Reading the interface between a minibinder and an FMN reductase-like protein

The binder covers a surface where the target's helices meet several of its loops, a patch rich in methionine and edged by exposed backbone. The target is an NADPH-dependent FMN reductase-like domain-containing protein from Bacillota. Every structure and every effect on binding described here comes from prediction, and none from a laboratory test.

Target sequence: MKVTVINGSPRGSNGNTNVIIEKFLKGAVDAGAKTVNIQLSEKNINHCMGCHICWTKGPAQCVIKDDMLEIMMHMGDADIIVFASPVQFGNISGMLKVFMDRMTMIGGPGEQQKPAVPADNSSQVKIPKLMMISSCGLDDAKEFDVTSLWINRVAEKVHMELSGEIYFTKSRCLNENSDLFKDEKQEYFKLLEKTGYEMAAHMKLSTEVKNLLERRGF

Starting binder sequence: GREMRLRNIVMTIFQNTIAKLASVKEISELEAKPPSEAREARIGELRARIAALRGANRNLRQELARLQ

This is the structural model for those sequences.
């Protein structure tokens, strides 16, 4: 069982979103999963040029040479793919969006009215489940509305199950060294670990965990 | 069911794209080495693999479009 996280935080491992990721991944490791936490801030990912060369009959591949292949290989062998981003100006980070735009190479024109060769036996292909992790500094859960709409549309577009969404307001408190909210923070960390554990062990979340995650904060 | 077939098609396209990009990278690495008969044979195999993967993905995209 493998869990791959794609963290689009500009602050990488120093950001508040990464605290949530690491507690989730600790739970997955406790269930026996292998985990990869990819910090996009540490990768060379160039923006899509919109050239559509990846779709043409000629070269039919992206001409940009950067870290995309490495990341795609980690996604390709994952059982769970987690996209993560802080709320940045009302949306997912530009860094995560730059990465996601490169996935245009998976699409392409195929809508022609000519006979198609039947697909090969694809029953051997591993089908991952998706999750979303986000945090925001404001005390307003509406900050996640655009992010939630975005990930739900991504899941529909790729025909993958979105198994859970983890959103947390007032995220600065997760990194603060303070006794204020110490018990609530520890209880939330246990919830995150339980979430990661259930996903790695069962590939689904219990109703209890789903209900607790709906709090989106203390 | 139809939904499981759609998921299988999308993931197969993804895996084929990874294999194609990895083959292109291997060709680039081989071309940086001194010429040899073995090198040219391997490059030929990789080019044939790339062409086959492109054809497979074209067919998969056509099936995906019909099922949506």
């Amino acid at each position: 069982m493998k869990v791959t996280v794609i963290n689009g935080s500009p602050r990488g491992s120093n950001g508040n979103t990464n605290v949530i990721i690491e507690k989730f991944l600790k739970g997955a490791v406790d269930a026996g999963a292998k985990t990869v936490n990819i910090q996009l801030s540490e990768k060379n990912i160039n923006h899509c040029m919109g050239c559509h060369i990846c779709w043409t009959k000629g070269p039919a591949q992206c001409v940009i040479k950067d870290d995309m292949l490495e990341i795609m290989m980690h996604m390709g062998d994952a059982d769970i793919i987690v996209f993560a981003s802080p709320v940045q100006f009302g949306n997912i980070s530009g860094m995560l969006k730059v990465f996601m735009d490169r996935m245009t190479m998976i699409g392409g024109p195929g809508e022609q009215q000519k006979p198609a060769v039947p697909a090969d036996n694809s029953s051997q292909v591993k089908i991952p489940k998706l999750m979303m992790i986000s945090s925001c500094g404001l005390d307003d859960a509406k900050e996640f509305d655009v992010t939630s709409l975005w990930i739900n549309r991504v899941a529909e577009k790729v025909h993958m199950e979105l198994s859970g969404e983890i959103y947390f307001t007032k995220s600065r408190c997760l990194n603060e060294n303070s006794d204020l909210f110490k018990d609530e923070k520890q209880e939330y960390f246990k919830l995150l670990e339980k979430t990661g554990y259930e996903m790695a062990a069962h590939m689904k979340l219990s109703t209890e965990v789903k209900n607790l995650l709906e709090r989106r904060g203390f | 069911g139809r939904e499981m077939r759609l998921r299988n098609i999308v993931m197969t396209i993804f895996q084929n794209t990874i294999a194609k990009l990895a083959s292109v990278k291997e060709i680039s690495e081989l071309e940086a080495k001194p010429p040899s008969e073995a090198r040219e044979a391997r490059i030929g195999e990789l080019r044939a693999r790339i062409a086959a993967l492109r054809g497979a993905n074209r067919n998969l995209r056509q099936e995906l479009a019909r099922l949506q």

The binder has 68 residues. Its first helix runs from target H159 and M160, across M72 and M75, to A60 and Q61, while its second helix reaches the target loops around G58 and G107. Each mutant is made from, and compared with, the best design so far, called the current lead.

1. The predicted binding outcome for L6->S with L21->Q, relative to the starting design, is a loss. Both leucines sit in the first helix, where L6 rests on target H159 and L21 on target L69 and M72. The mutant has no dependable placement on the target. Polar side chains plausibly cover these surfaces less well, though either edit could be responsible. Neither is kept.

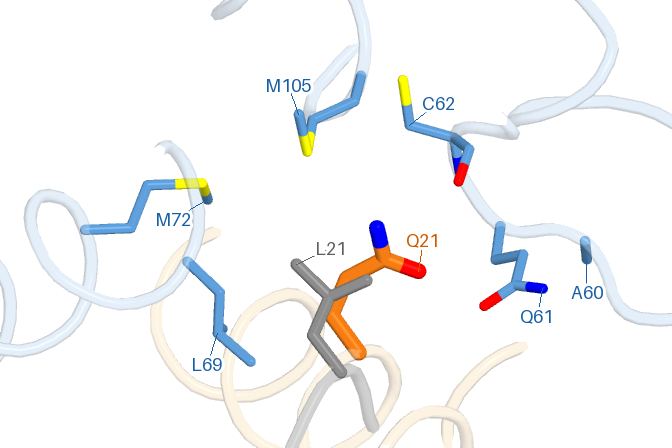
Binder edit L21->Q near target L69, M72 and M105, with the old side chain gray, the new one orange and target residues blue. Only one of the repeated predictions is pictured each time, with dashes for its possible hydrogen bonds; the text counts only contacts that most of the models share.

2. The L64->Y mutant's predicted affinity sinks far below that of the current lead. L64, in the second helix, only grazes target H159, and with tyrosine there the model cannot settle on a bound arrangement. The larger ring may not fit, but so slight a contact does not explain so large a loss. L64 stays.

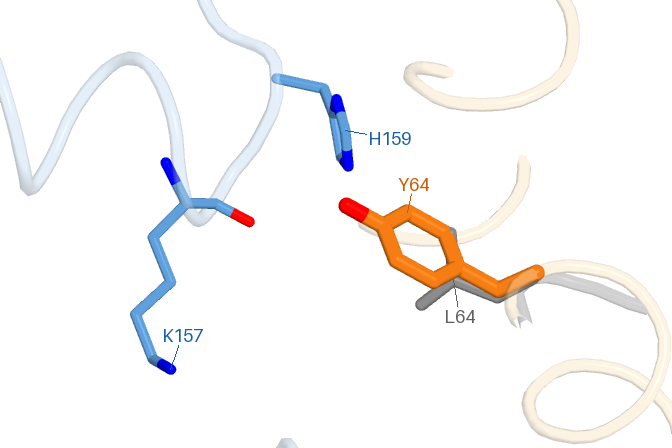
Binder edit L64->Y, overlaid on the earlier design's pose, near target K157 and H159.

3. R54->E with R61->S is predicted to favor complex formation. In the second helix, R54 hydrogen bonds to the backbone of target G58 and P59, and R61 to that of target I106 and G107. Their replacements give up those bonds: E54 just brushes target K57, and S61 target G110. The first helix also changes partners. T17 trades target M105 for P59, L21 gains target A60, I13 leaves target I106, and K20 loses its bond to the target A60 backbone. These contacts do not readily explain the gain, although glutamate may suit the positive charge of K57. Both edits enter the current lead.

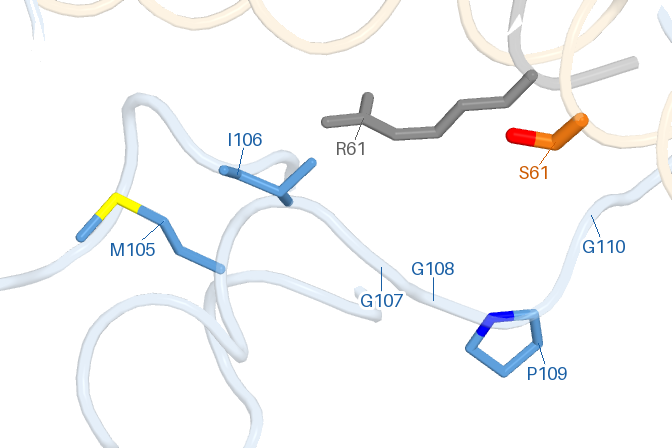
Binder edit R61->S beside target I106, G107, G108 and G110.

4. For E54->R, the computed result against the current lead is a large loss. The glutamate near target K57 reverts to arginine, and the binder's position becomes uncertain. This isolates position 54: with S61 present, glutamate is much preferred, perhaps because arginine repels the lysine. The starting design does dock with R54, so the effect may depend on what occupies position 61. E54 is retained.

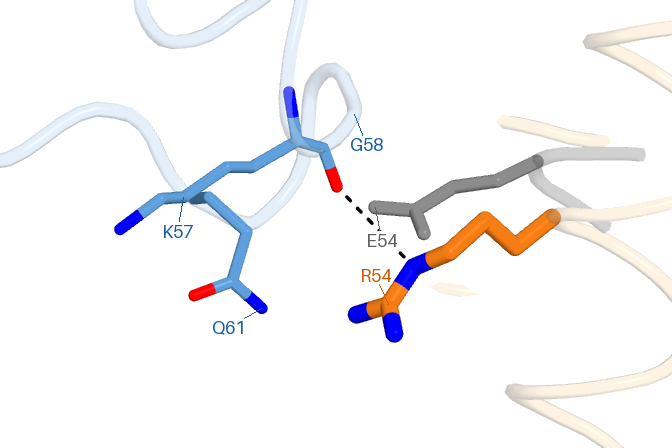
Binder edit E54->R near target K57, G58 and Q61.

5. With K20->R and A22->G, modelled affinity falls far below that of the current lead. In the first helix, K20 lies against target A60 and A22 lightly touches target L69, whereas the mutant yields no reliable complex. Glycine tends to destabilize helices, and arginine puts a bulkier charged group beside the target loop. Either could matter, and both edits are dropped.

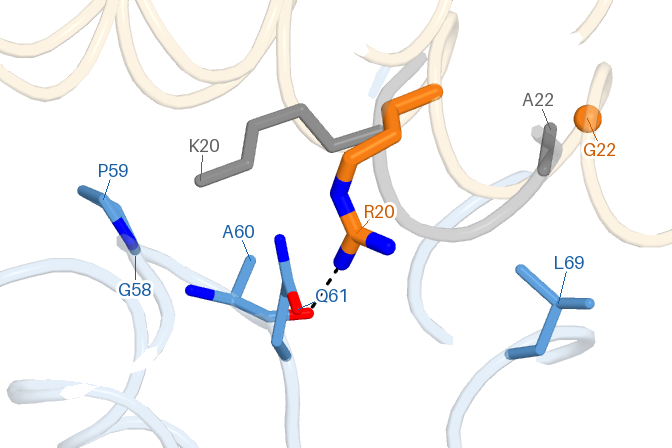
Binder edits K20->R and A22->G with target P59, A60, Q61 and L69.

6. R7->F with S28->Y is expected to strongly disfavor complex formation. R7, early in the first helix, lies along target I127 and H159 and hydrogen bonds to the H159 backbone. S28, at the far end, has no steady partner. The mutant cannot be placed with confidence. Phenylalanine's side chain cannot make that bond, which suggests a cause without clearing Y28. The current lead stands.

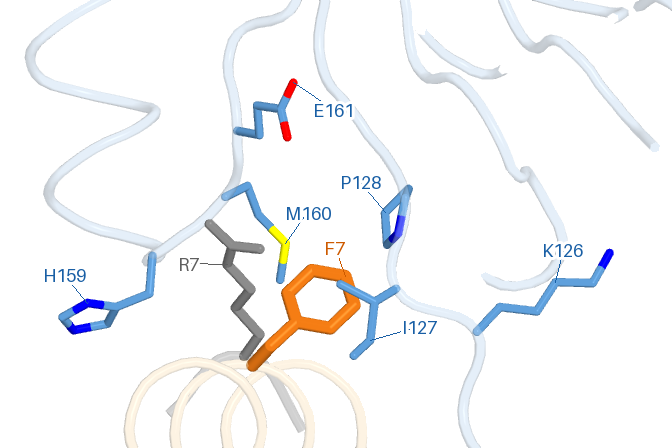
Binder edit R7->F, superimposed on the earlier pose, near target I127, H159 and E161.

7. The modelled outcome for R7->H with F14->E is a heavy loss against the current lead. F14, midway along the first helix, nestles among target M72, M75, G76, M103 and I106. No trustworthy bound structure emerges for the mutant. Burying a charge in this nonpolar pocket should be costly, and histidine may fall short of the target H159 backbone, but the two effects cannot be separated. Neither edit is carried forward.

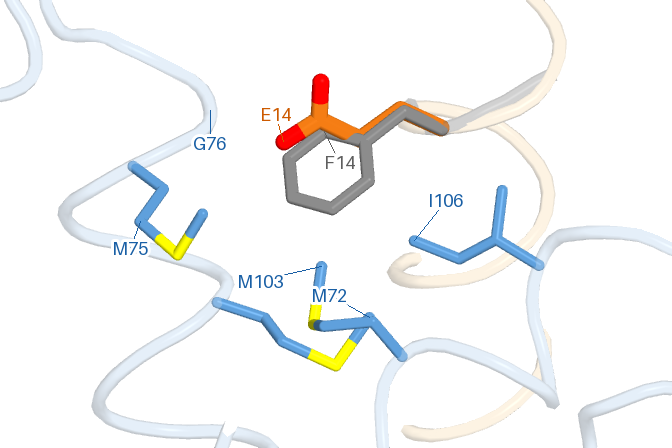
Binder edit F14->E, laid onto the earlier pose, among target M72, M75, M103 and I106.

8. The mutant carrying R7->M and T17->F drops far below the current lead in predicted affinity. R7 normally meets target I127 and H159, and T17, a turn beyond F14, meets target P59. After the edits, the docking is unresolved. Methionine keeps a long side chain but lacks arginine's hydrogen bond donors, while phenylalanine may crowd the target loop. The blame could lie with either, and both are set aside.

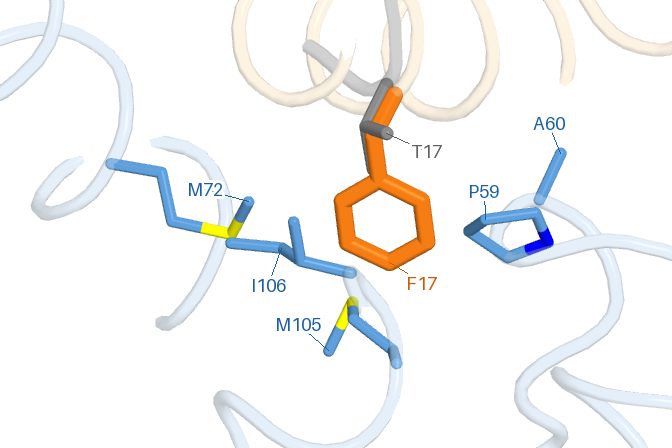
Binder edit T17->F, overlaid on the earlier pose, near target P59, M72 and M105.

9. V24->Q likely leaves complex formation about unchanged in the model. V24, late in the first helix, sits against target A60, whereas glutamine reaches target Q61. Binder K20 regains its bond to the target A60 backbone, but T17 loses target P59 and L21 loses target A60. The exchanges seem to balance, so the current lead keeps V24.

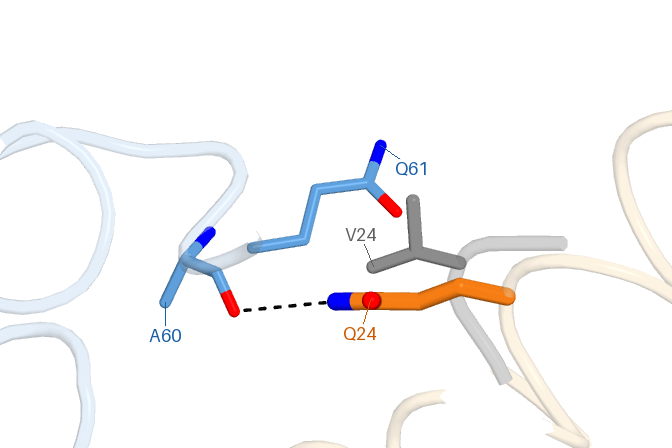
Binder edit V24->Q beside target A60 and Q61.

10. For T17->W, the predicted outcome relative to the current lead is a large loss. Threonine fits against target P59, but tryptophan leaves the binder without a well-defined position. The likely reason is a shortage of room between target P59 and M105, which would also fit the earlier mutant containing F17. T17 remains.

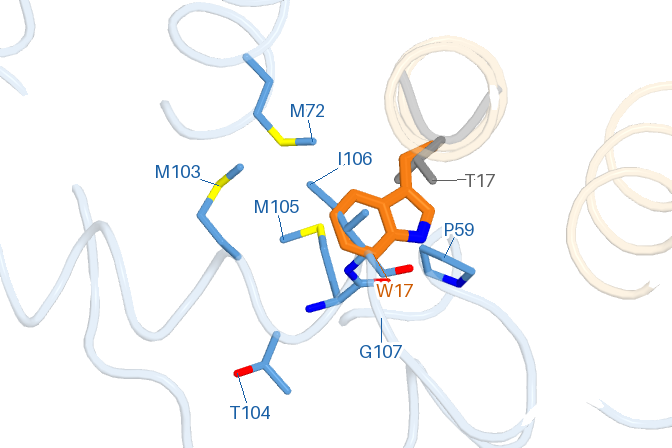
Binder edit T17->W, superimposed on the earlier pose, near target P59, M105 and G107.

11. The R7->D mutant's computed affinity lies far below that of the current lead. The contacts with target I127 and H159 give way to an uncertain placement. Aspartate is short and cannot donate the hydrogen bond, and nearby target E161 may repel it. A need for arginine's combination of reach and hydrogen bonding would fit every replacement at this position, though only this one is tested alone. R7 is kept.

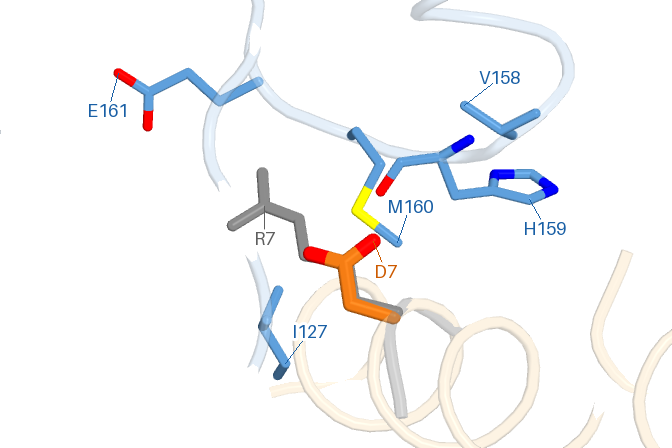
Binder edit R7->D, laid onto the earlier pose, near target I127, H159 and E161.

12. V10->S is predicted to weigh heavily against complex formation. V10, in the first helix, presses on target V158 and M160, and the serine mutant finds no convincing way to dock. A small hydroxyl-bearing side chain presumably leaves these nonpolar residues poorly covered. The current lead keeps its valine.

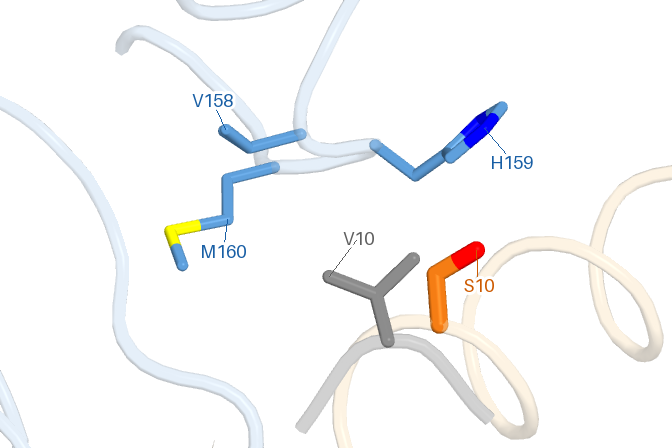
Binder edit V10->S beside target V158, H159 and M160.

13. The expected binding outcome for N8->Y with V10->R is a steep loss against the current lead. N8, in the first helix, only skims target V125 and I127, while V10 covers target V158 and M160. The mutant's bound structure is too uncertain to read. A long, charged arginine probably suits that nonpolar patch poorly, in line with the serine result, but tyrosine may contribute too. Both edits are discarded.

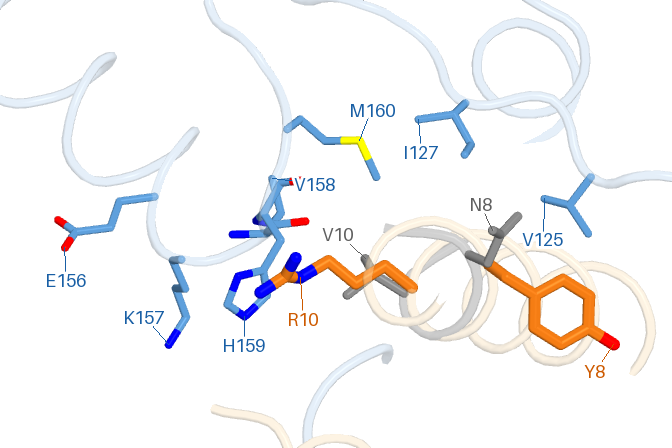
Binder edits V10->R and N8->Y, overlaid on the earlier pose, near target V125, I127, V158 and M160.

14. The N8->Q mutant's predicted affinity rises above that of the current lead. Asparagine makes glancing contact with target V125 and I127, and glutamine, one carbon longer, does so with target S122, S123 and I127. Its amide may suit the serine pair, and glutamine generally favors a helix more than asparagine does. Contacts this light cannot settle the reason. Q8 joins E54 and S61 in the current lead.

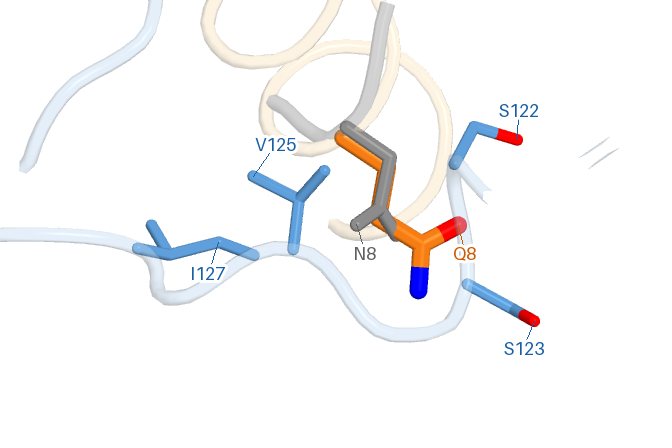
Binder edit N8->Q near target S122, S123, V125 and I127.

15. K20->I is computed to promote complex formation. In the current lead, lysine merely grazes target G58, P59 and A60, whereas isoleucine sits against A60. Other first-helix contacts appear as well: M11 with target I127, T17 with target M105, and L21 with target P59. A compact nonpolar side chain seems to match the proline and alanine of this loop and may help seat the helix. I20 is carried forward.

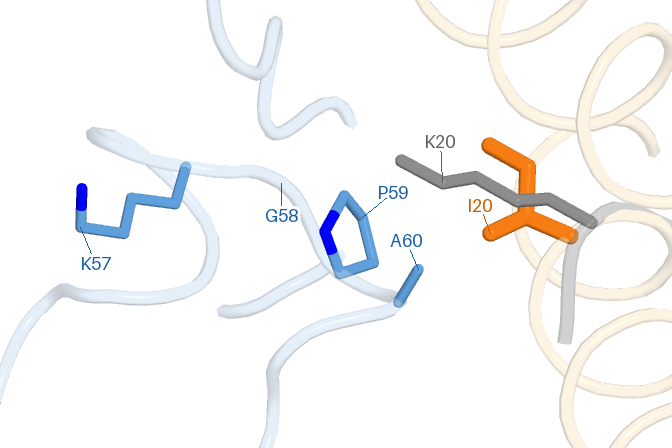
Binder edit K20->I beside target G58, P59 and A60.

16. For M11->Y, the modelled result against the current lead is a loss. M11, in the first helix, fits among target V125, I127, P128 and M160. Tyrosine hydrogen bonds to the backbone of target M75 and G76 and touches G76, V125, K126 and P128. However, it gives up target I127 and M160, and binder V10 also loses M160. The new bonds apparently do not repay the nonpolar packing that flexible methionine allows. M11 stays.

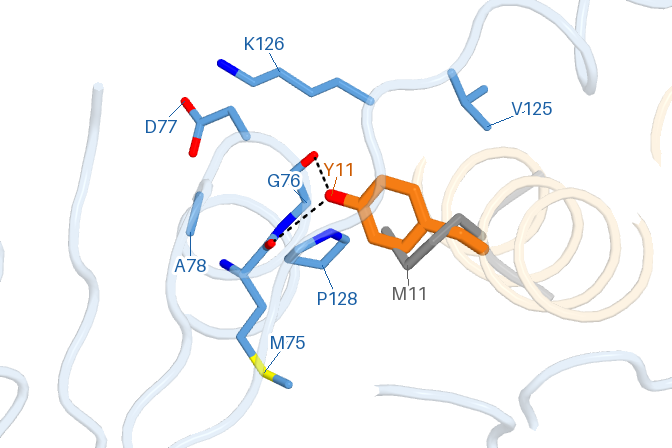
Binder edit M11->Y among target M75, G76, V125, K126 and P128.

17. The A51->Y mutant's predicted affinity stays roughly level with that of the current lead. Alanine and tyrosine alike scarcely reach target Q113 from the second helix, although binder Q8 picks up a contact with target S122. This peripheral position seems to have room for a ring but little for it to rest on. A51 is retained.

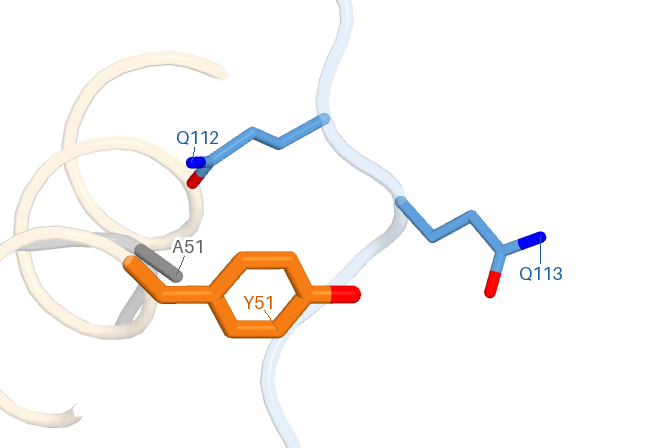
Binder edit A51->Y near target Q112 and Q113.

18. F14->S with L21->F is predicted to strongly disfavor complex formation. Serine keeps only target I106, abandoning M72, M75, G76 and M103. F21 preserves leucine's contacts with target L69, M72 and M105 but loses P59. Elsewhere, binder A22 gains target L69, while V10, M11 and Q15 lose their packing against target M160, I127 and G76, respectively. The emptied pocket at position 14 is a plausible cause, although the pairing prevents a firm assignment. Neither edit is kept.

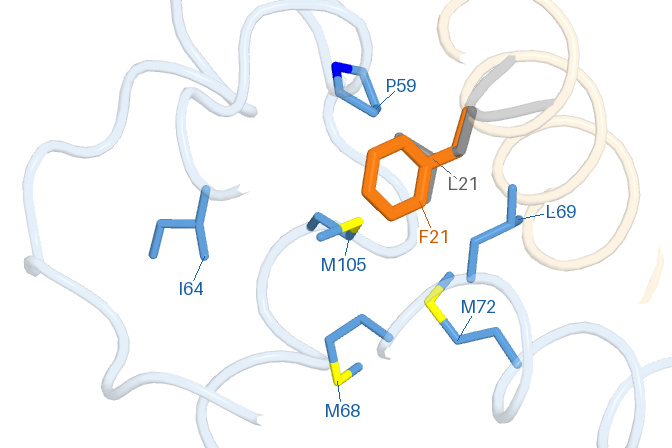
Binder edit L21->F near target P59, L69, M72 and M105.

The best design overall is mutant 15, which carries N8->Q, K20->I, R54->E and R61->S. Its predicted binding is far better than that of the start, and its interface is modelled with confidence.

Final binder sequence: GREMRLRQIVMTIFQNTIAILASVKEISELEAKPPSEAREARIGELRARIAALEGANRNLSQELARLQ

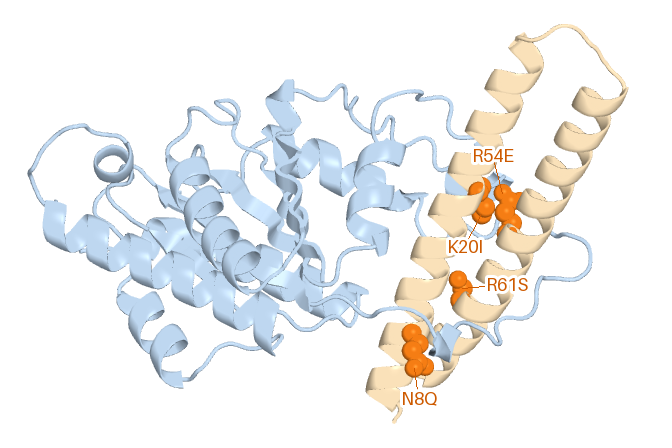
The final complex, with the target pale blue, the binder pale orange and the side chains that differ from the start as orange spheres.

For this target, the predictions favor a helix with a continuous nonpolar face. Binder F14 supplies an aromatic ring to the methionine-rich pocket. V10 offers a compact nonpolar group to target V158 and M160, and M11 a flexible one to target I127, P128 and M160. Farther along, binder I18 and L21 cover the area around target M72, and I20 suits target A60 better than lysine does. Polar side chains tie this face to the target's backbone: in the final model, binder R7 bonds to H159, Q15 to G76 and T17 to G107, while R58 of the second helix bonds to P109 and E111.

At the margins, the predictions prefer glutamine to asparagine at binder position 8 and, alongside S61, glutamate to arginine at 54. Positions 24 and 51 tolerate the edits tried. The predictions argue against replacing R7, putting polar or charged groups on the nonpolar face, and adding large rings at positions 11, 17 or 64. Extra hydrogen bonds are no guarantee of better predicted binding, particularly when they come at the expense of packing.